The target is endoribonuclease YbeY from Candidatus Yonathbacteria.

Target sequence: MPTSVPFLALKDAALGSNYDLSLVFIDPKESQHLNTVHRGKDKPANILSFPLSKTSGEIFIDLKTARGQAPDFEQEFENFIAFLFVHGLFHLKGFDHSAIMERKERALCKKFNIKLAS

Starting nanobody, numbered sequentially along the chain: QVQLVETGGGLVQAGGSLRLSCAASGRTSSIYVYAWFRQAPGTEREFVALIDDDGDITYADSVKGRFVISRDNDKNMAYLQMNSLKSEDTAIYYCGATRSYFPNFYGSPDAYPYWGQGTQVTVSS

The two are predicted to dock like this:
């Protein structure tokens, strides 16, 4: 369990305290199933995010897959989970990926001392 | 570790074509996504195109219909065929790669732990 990651504080900073977020930790089998059903990809994903409404959404994190991938990014496990989670939050916030959204993601990571990919 | 080297940049007149190559070496058998990004002076890196190991492709709207991404897994290569070039396509073009499946993130440079040095493309009018 990534106990050092401030999930609630990050969620509130990115989406506001009134946003209803469901955060679920899943294994690679569950991750692969969700990815197949929703994206047509027969692979586990480290993170999946699904907006449900303007004020609600779901994030699923596959901790085992993410742990295996963290060394590629030269990050410690809990930092990598926080990094993934911030991206998931900003995905829920908007439909379009943009430079403004990326700048806000990076600013939030800096505020919470989350290392970025170099 | 994965190393990437871009080639094929240069000076080209507007309306012309150019083909970029990205050669991967190292732990290449597990590369899931190759992507091209570009950066003009005073801007952040901008997504151009990606191709995953299933052959699924995404393009930025600004290049759709003009650029074609491809990959050759036997040669550990990715390519970007750039047609109908415009002055606004002038930039340093970077090849990125990841071994991670990271959906909805591939438009961000942060999804790619491996990068080449970049190759300059200059489109003159």
């Amino acid at each position: 369990m990534p106990t050092s990651v401030p999930f609630l504080a990050l969620k509130d900073a990115a989406l506001g305290s009134n946003y209803d977020l469901s955060l679920v930790f899943i294994d690679p089998k569950e991750s692969q199933h969700l990815n197949t059903v929703h994206r047509g990809k027969d692979k586990p994903a480290n993170i999946l995010s699904f907006p449900l409404s303007k004020t609600s959404g779901e994030i699923f994190i596959d901790l085992k897959t993410a742990r295996g991938q963290a060394p590629d990014f030269e990050q410690e496990f809990e930092n990598f989970i926080a990094f993934l989670f911030v991206h998931g939050l900003f995905h829920l916030k908007g439909f379009d990926h943009s430079a403004i959204m990326e700048r806000k993601e990076r600013a939030l990571c800096k505020k919470f001392n989350i290392k970025l990919a170099s | 570790q994965v190393q990437l080297v871009e080639t094929g940049g240069g000076l080209v007149q507007a309306g012309g074509s150019l083909r970029l190559s990205c050669a991967a070496s190292g732990r290449t058998s597990s590369i899931y996504v190759y992507a091209w990004f570009r950066q003009a002076p005073g801007t952040e890196r901008e997504f151009v195109a990606l191709i995953d190991d299933d052959g699924d492709i995404t393009y930025a709207d600004s290049v759709k219909g003009r650029f074609v991404i491809s990959r050759d897994n036997d040669k550990n290569m990715a390519y970007l065929q750039m047609n109908s070039l415009k002055s606004e396509d002038t930039a340093i073009y970077y090849c990125g790669a990841t071994r991670s499946y990271f959906p909805n993130f591939y438009g961000s440079p942060d999804a790619y732990p491996y990068w080449g040095q970049g190759t300059q493309v200059t489109v003159s009018s």

All structures and binding outcomes here are computer predictions rather than measurements.

With S to F at position 29, Y to M at 34 and N to S at 104, predicted binding is greatly diminished. The variant cannot be placed reliably on the target. Of the three original residues, only N104 in CDR3 makes steady contact, hydrogen-bonding to target R39 and resting against H91. Serine may be too short for this, though either CDR1 substitution could contribute.

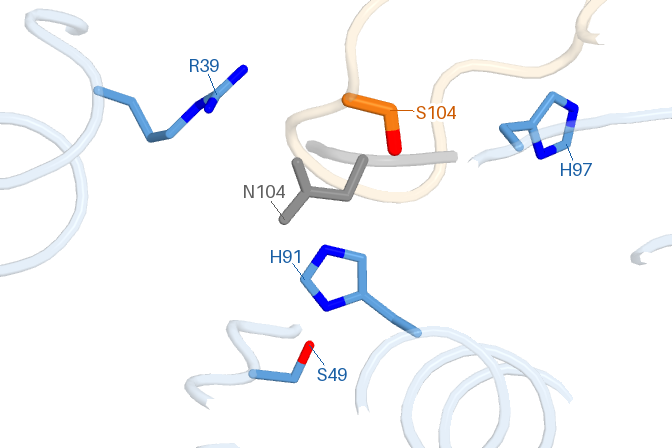
N to S at position 104 near target R39 and H91, with the old side chain gray, the new one orange and target residues blue. These views use one predicted model apiece and draw its polar contacts as dashes; a bond that most other predictions lack is treated as absent in the text.

Judged against the parent, still the starting design, Y to W at position 32 with T to Y at 98 gives much weaker predicted binding. No dependable pose emerges. Y32 lies against target K43 and T98 only grazes target F73, so larger rings may crowd these sites or distort the loops.

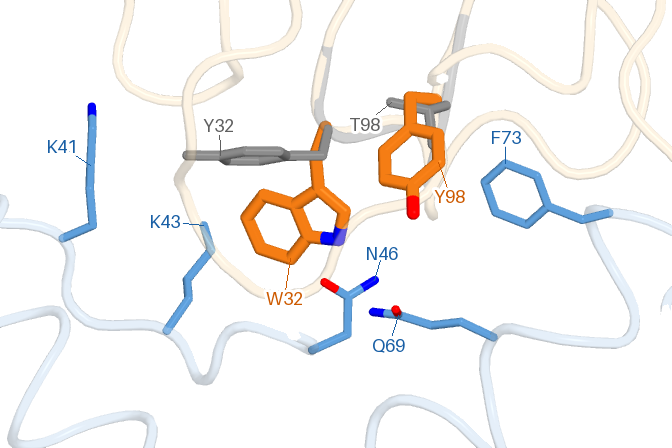
Y to W at 32 and T to Y at 98, overlaid on the parent's pose near target K43 and F73.

The variant with F to L at position 102 and P to N at 103 ranks about level with the parent in predicted binding. Leucine trades phenylalanine's contacts with target N46, I47, F83 and L84 for F73. N103 keeps proline's contact with target L48 and hydrogen-bonds to R39, while binder N104 loses its own R39 bond. Gains and losses may cancel, and neither substitution is kept.

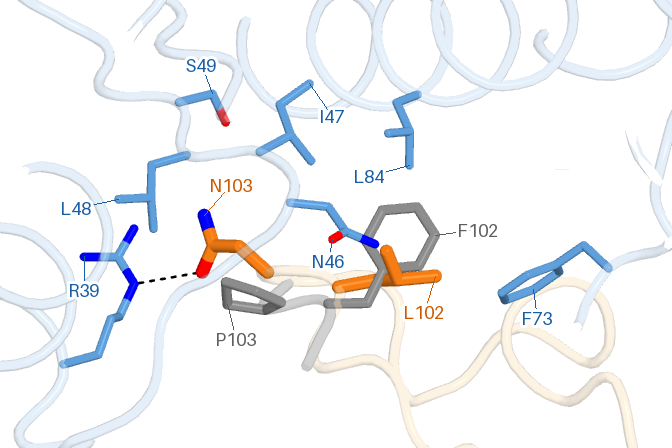
F to L at 102 and P to N at 103 near target R39, L48 and F73.

F to Y at position 105 with S to N at 108 presumably leaves binding on par with the parent. Y105 stays against target H87, reaches F83 and hydrogen-bonds to H97 and E105, while N108 sits more fully against target E102. The added contacts bring no evident benefit, and the parent stands.

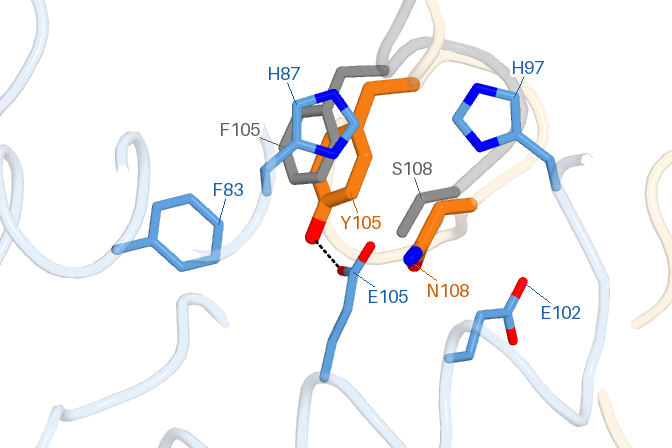
F to Y at 105 and S to N at 108 near target H87, E102 and E105.

With N to D at position 104 and D to Q at 110, predicted binding is enhanced. Aspartate turns the hydrogen bond with target R39 into a salt bridge and adds hydrogen bonds to H87, H91 and H97. Q110 touches target F83 as D110 does. Charge pairing is a plausible cause, though the substitutions are not separated. This variant becomes the parent.

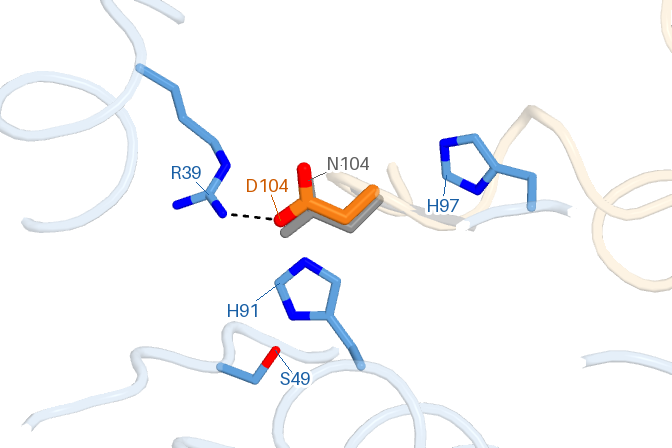
N to D at 104 near target R39, H91 and H97.

Against this parent, D to K at position 104 with G to L at 107 sharply reduces predicted binding. The model finds no convincing placement. Lysine puts a positive charge where aspartate pairs with target R39, so repulsion is likely. Leucine also adds bulk where glycine skims target H97.

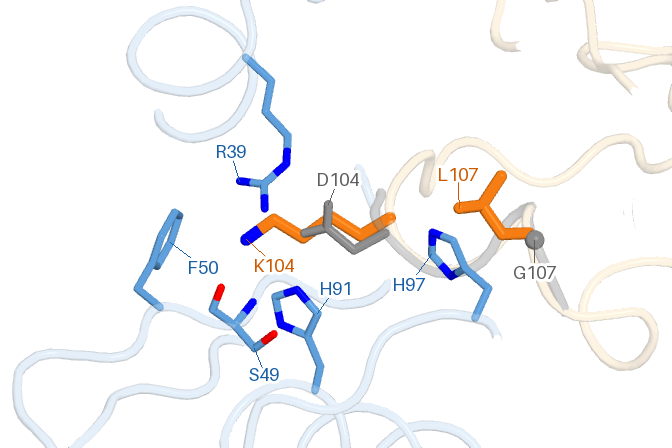
D to K at 104 and G to L at 107, overlaid on the parent's pose near target R39 and H97.

The variant with Y to N at position 101 and G to R at 107 ranks above the parent in predicted binding. Tyrosine lies against target N35, K41 and A45. Asparagine instead meets K43, P44 and A45, hydrogen-bonding to the P44 backbone and pairing main chains with N46. R107 rests on target H97, and binder F102 shifts toward target I47 and F83. Either substitution may help, and both carry forward.

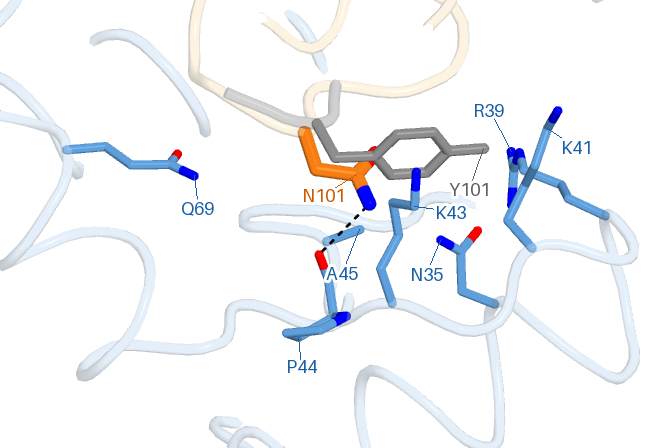
Y to N at 101 near target K43, P44 and A45.

I to K at position 31 with N to L at 101 is expected to bind far less well than the new parent. Its pose is unresolved. I31 has no lasting target contact, whereas leucine cannot supply the side-chain hydrogen bond that N101 offers target P44. That loss may matter, as may an indirect effect of lysine on CDR1.

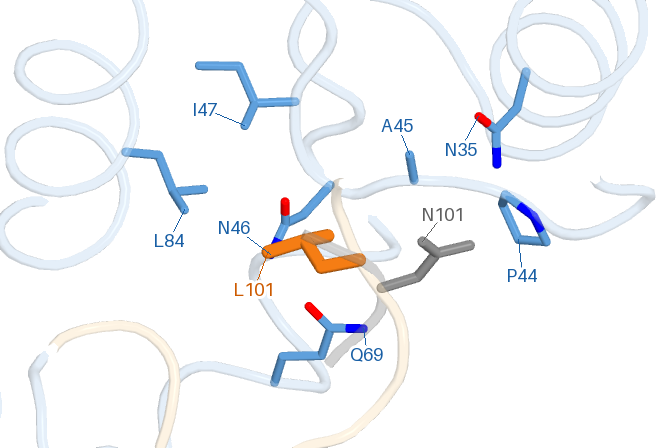
N to L at 101, overlaid on the parent's pose near target P44, A45 and N46.

With F to Y at position 102 and P to A at 109, modelled binding is diminished. Y102 keeps target L84 and gains F73, but loses N46, I47, F83 and H87. A hydroxyl may fit poorly in this largely hydrophobic site. Alanine also gives up most of proline's contact with target E102.

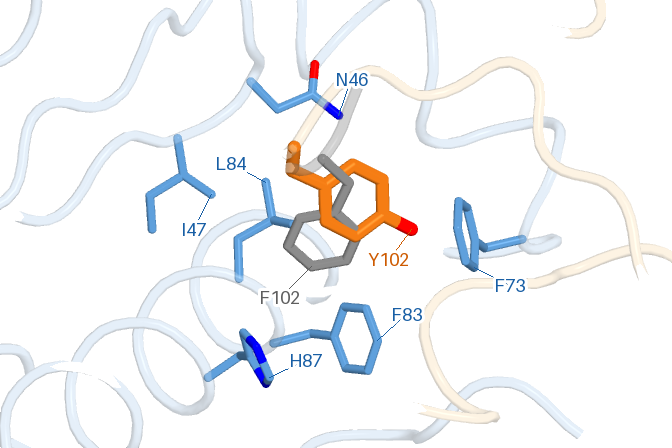
F to Y at 102 near target I47, F73, F83 and L84.

Relative to the parent, F to L at position 102 with F to H at 105 confers much poorer predicted binding. No trustworthy pose is found. The two phenylalanines together cover target I47, F83, L84, H87, G88 and H91. L102 is tolerated earlier alongside N103, so the trouble may be the more polar histidine, or replacing both rings at once.

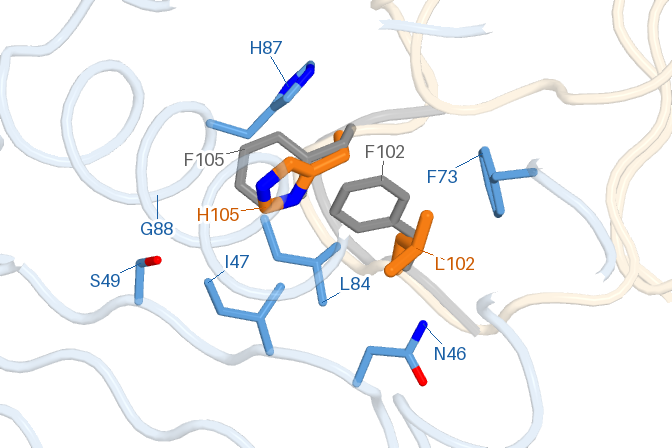
F to L at 102 and F to H at 105 near target I47, L84 and H87.

The variant with N to L at position 101, F to Y at 105 and Y to L at 106 ranks below the parent in predicted binding. L101 touches only target K43, losing the hydrogen bonds to P44 and N46. Y105 keeps target H87 but exchanges I47, G88 and H91 for H97. Neither residue at 106 makes steady contact. L101 now features in two setbacks, which makes it the likeliest culprit.

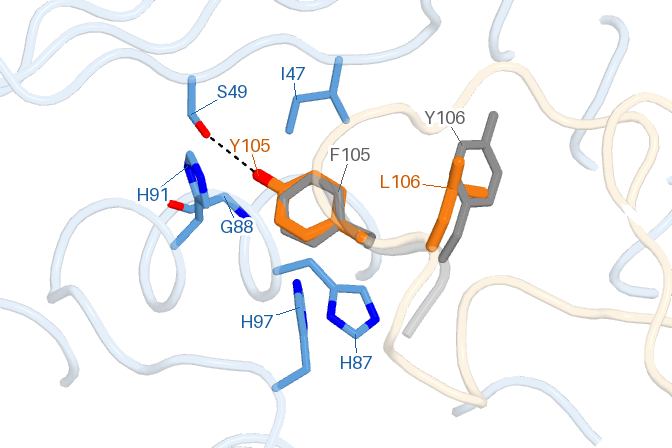
F to Y at 105 and Y to L at 106 near target H87, H91 and H97.

F to S at position 102 with P to D at 103 presumably makes a weaker binder than the parent. Serine replaces broad hydrophobic contact with a hydrogen bond to target N46. D103 bonds to target I47 and S49 and forms a salt bridge with R39, but binder D104 loses its own. The bridge simply moves, and the new polar contacts apparently cannot make up for the missing ring.

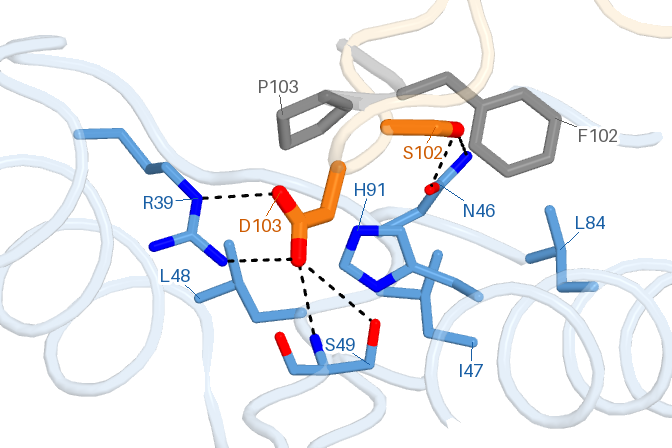
F to S at 102 and P to D at 103 near target R39, N46 and S49.

With S to A at position 100, N to S at 101 and F to Y at 105, predicted binding improves. A100 stays against target Q69 and F73 without serine's hydrogen bond to Q69. S101 preserves the bonds to target P44 and N46, though binder D53 loses its salt bridge to target K43. Y105 keeps target H87 and hydrogen-bonds to E105, leaving I47, G88 and H91. The contacts do not single out a cause. All three substitutions enter the parent.

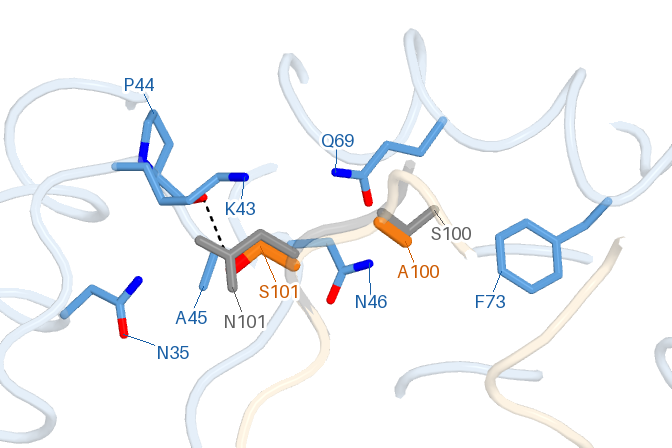
S to A at 100 and N to S at 101 near target P44, N46, Q69 and F73.

Compared with that parent, P to I at position 103 with D to N at 104 greatly lowers predicted binding. Isoleucine keeps target R39 and L48 but loses A45, and N104 reduces the R39 salt bridge to a hydrogen bond. Binder F102 also loses target I47 and F83, suggesting that a shifted loop compounds the loss of charge.

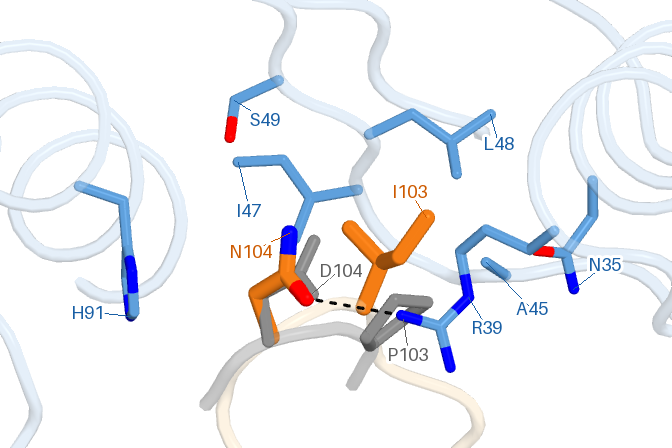
P to I at 103 and D to N at 104 near target R39, A45 and L48.

The variant with Y to W at position 32 and P to Y at 103 ranks far below the parent in predicted binding. W32 still meets target K43. Y103 reaches target F50 and H91, but binder D104 loses its bridge to target R39, and binder F102 loses target I47 and F83. The bulky ring may displace its neighbours, although W32 appears in an earlier setback too.

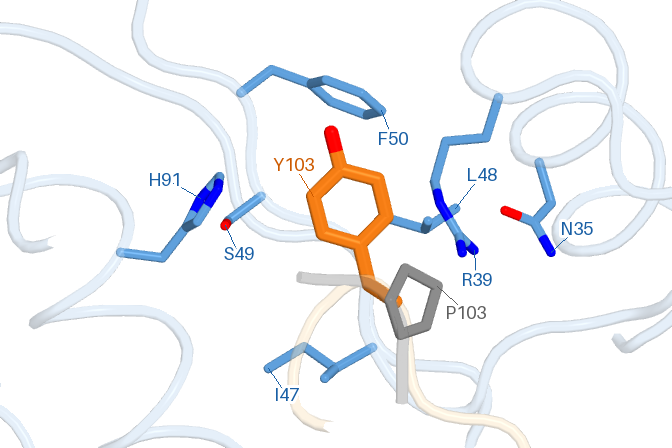
P to Y at 103 near target R39, L48, F50 and H91.

The best design overall carries A100, S101, D104, Y105, R107 and Q110. It has a confidently modelled interface and is predicted to bind far better than the start.

Final sequence: QVQLVETGGGLVQAGGSLRLSCAASGRTSSIYVYAWFRQAPGTEREFVALIDDDGDITYADSVKGRFVISRDNDKNMAYLQMNSLKSEDTAIYYCGATRASFPDYYRSPQAYPYWGQGTQVTVSS

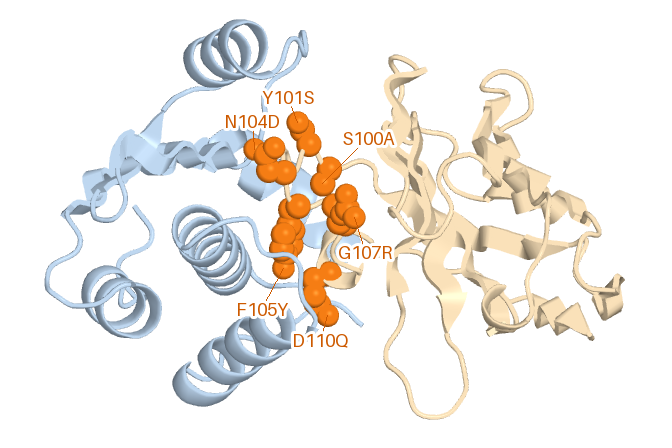
The final complex, with the target pale blue, the binder pale orange and side chains that differ from the start as orange spheres.

The predictions favor an interface carried by binder positions 100 to 105 of CDR3. Position 100 works with a small residue against target Q69 and F73, and 101 suits serine or asparagine bonded to the target's P44 backbone. Position 102 favors phenylalanine among target I47, F73, F83 and L84. Proline at 103 lies against target R39, A45 and L48, aspartate at 104 pairs with R39, and tyrosine or phenylalanine at 105 covers target H87.

Around this core, binder R107 meets target H97 and Q110 meets F83 and A117. Binder D52, D54 and D56 pair with target K41, and binder R99 with target D72, although no variant tests these charges.

Since every variant combines substitutions, the cautions are inferences. The predictions disfavor tryptophan at 32, leucine at 101, hydroxyl-bearing residues at 102, bulky residues at 103 and histidine at 105, along with changes that cost position 104 its salt bridge to target R39.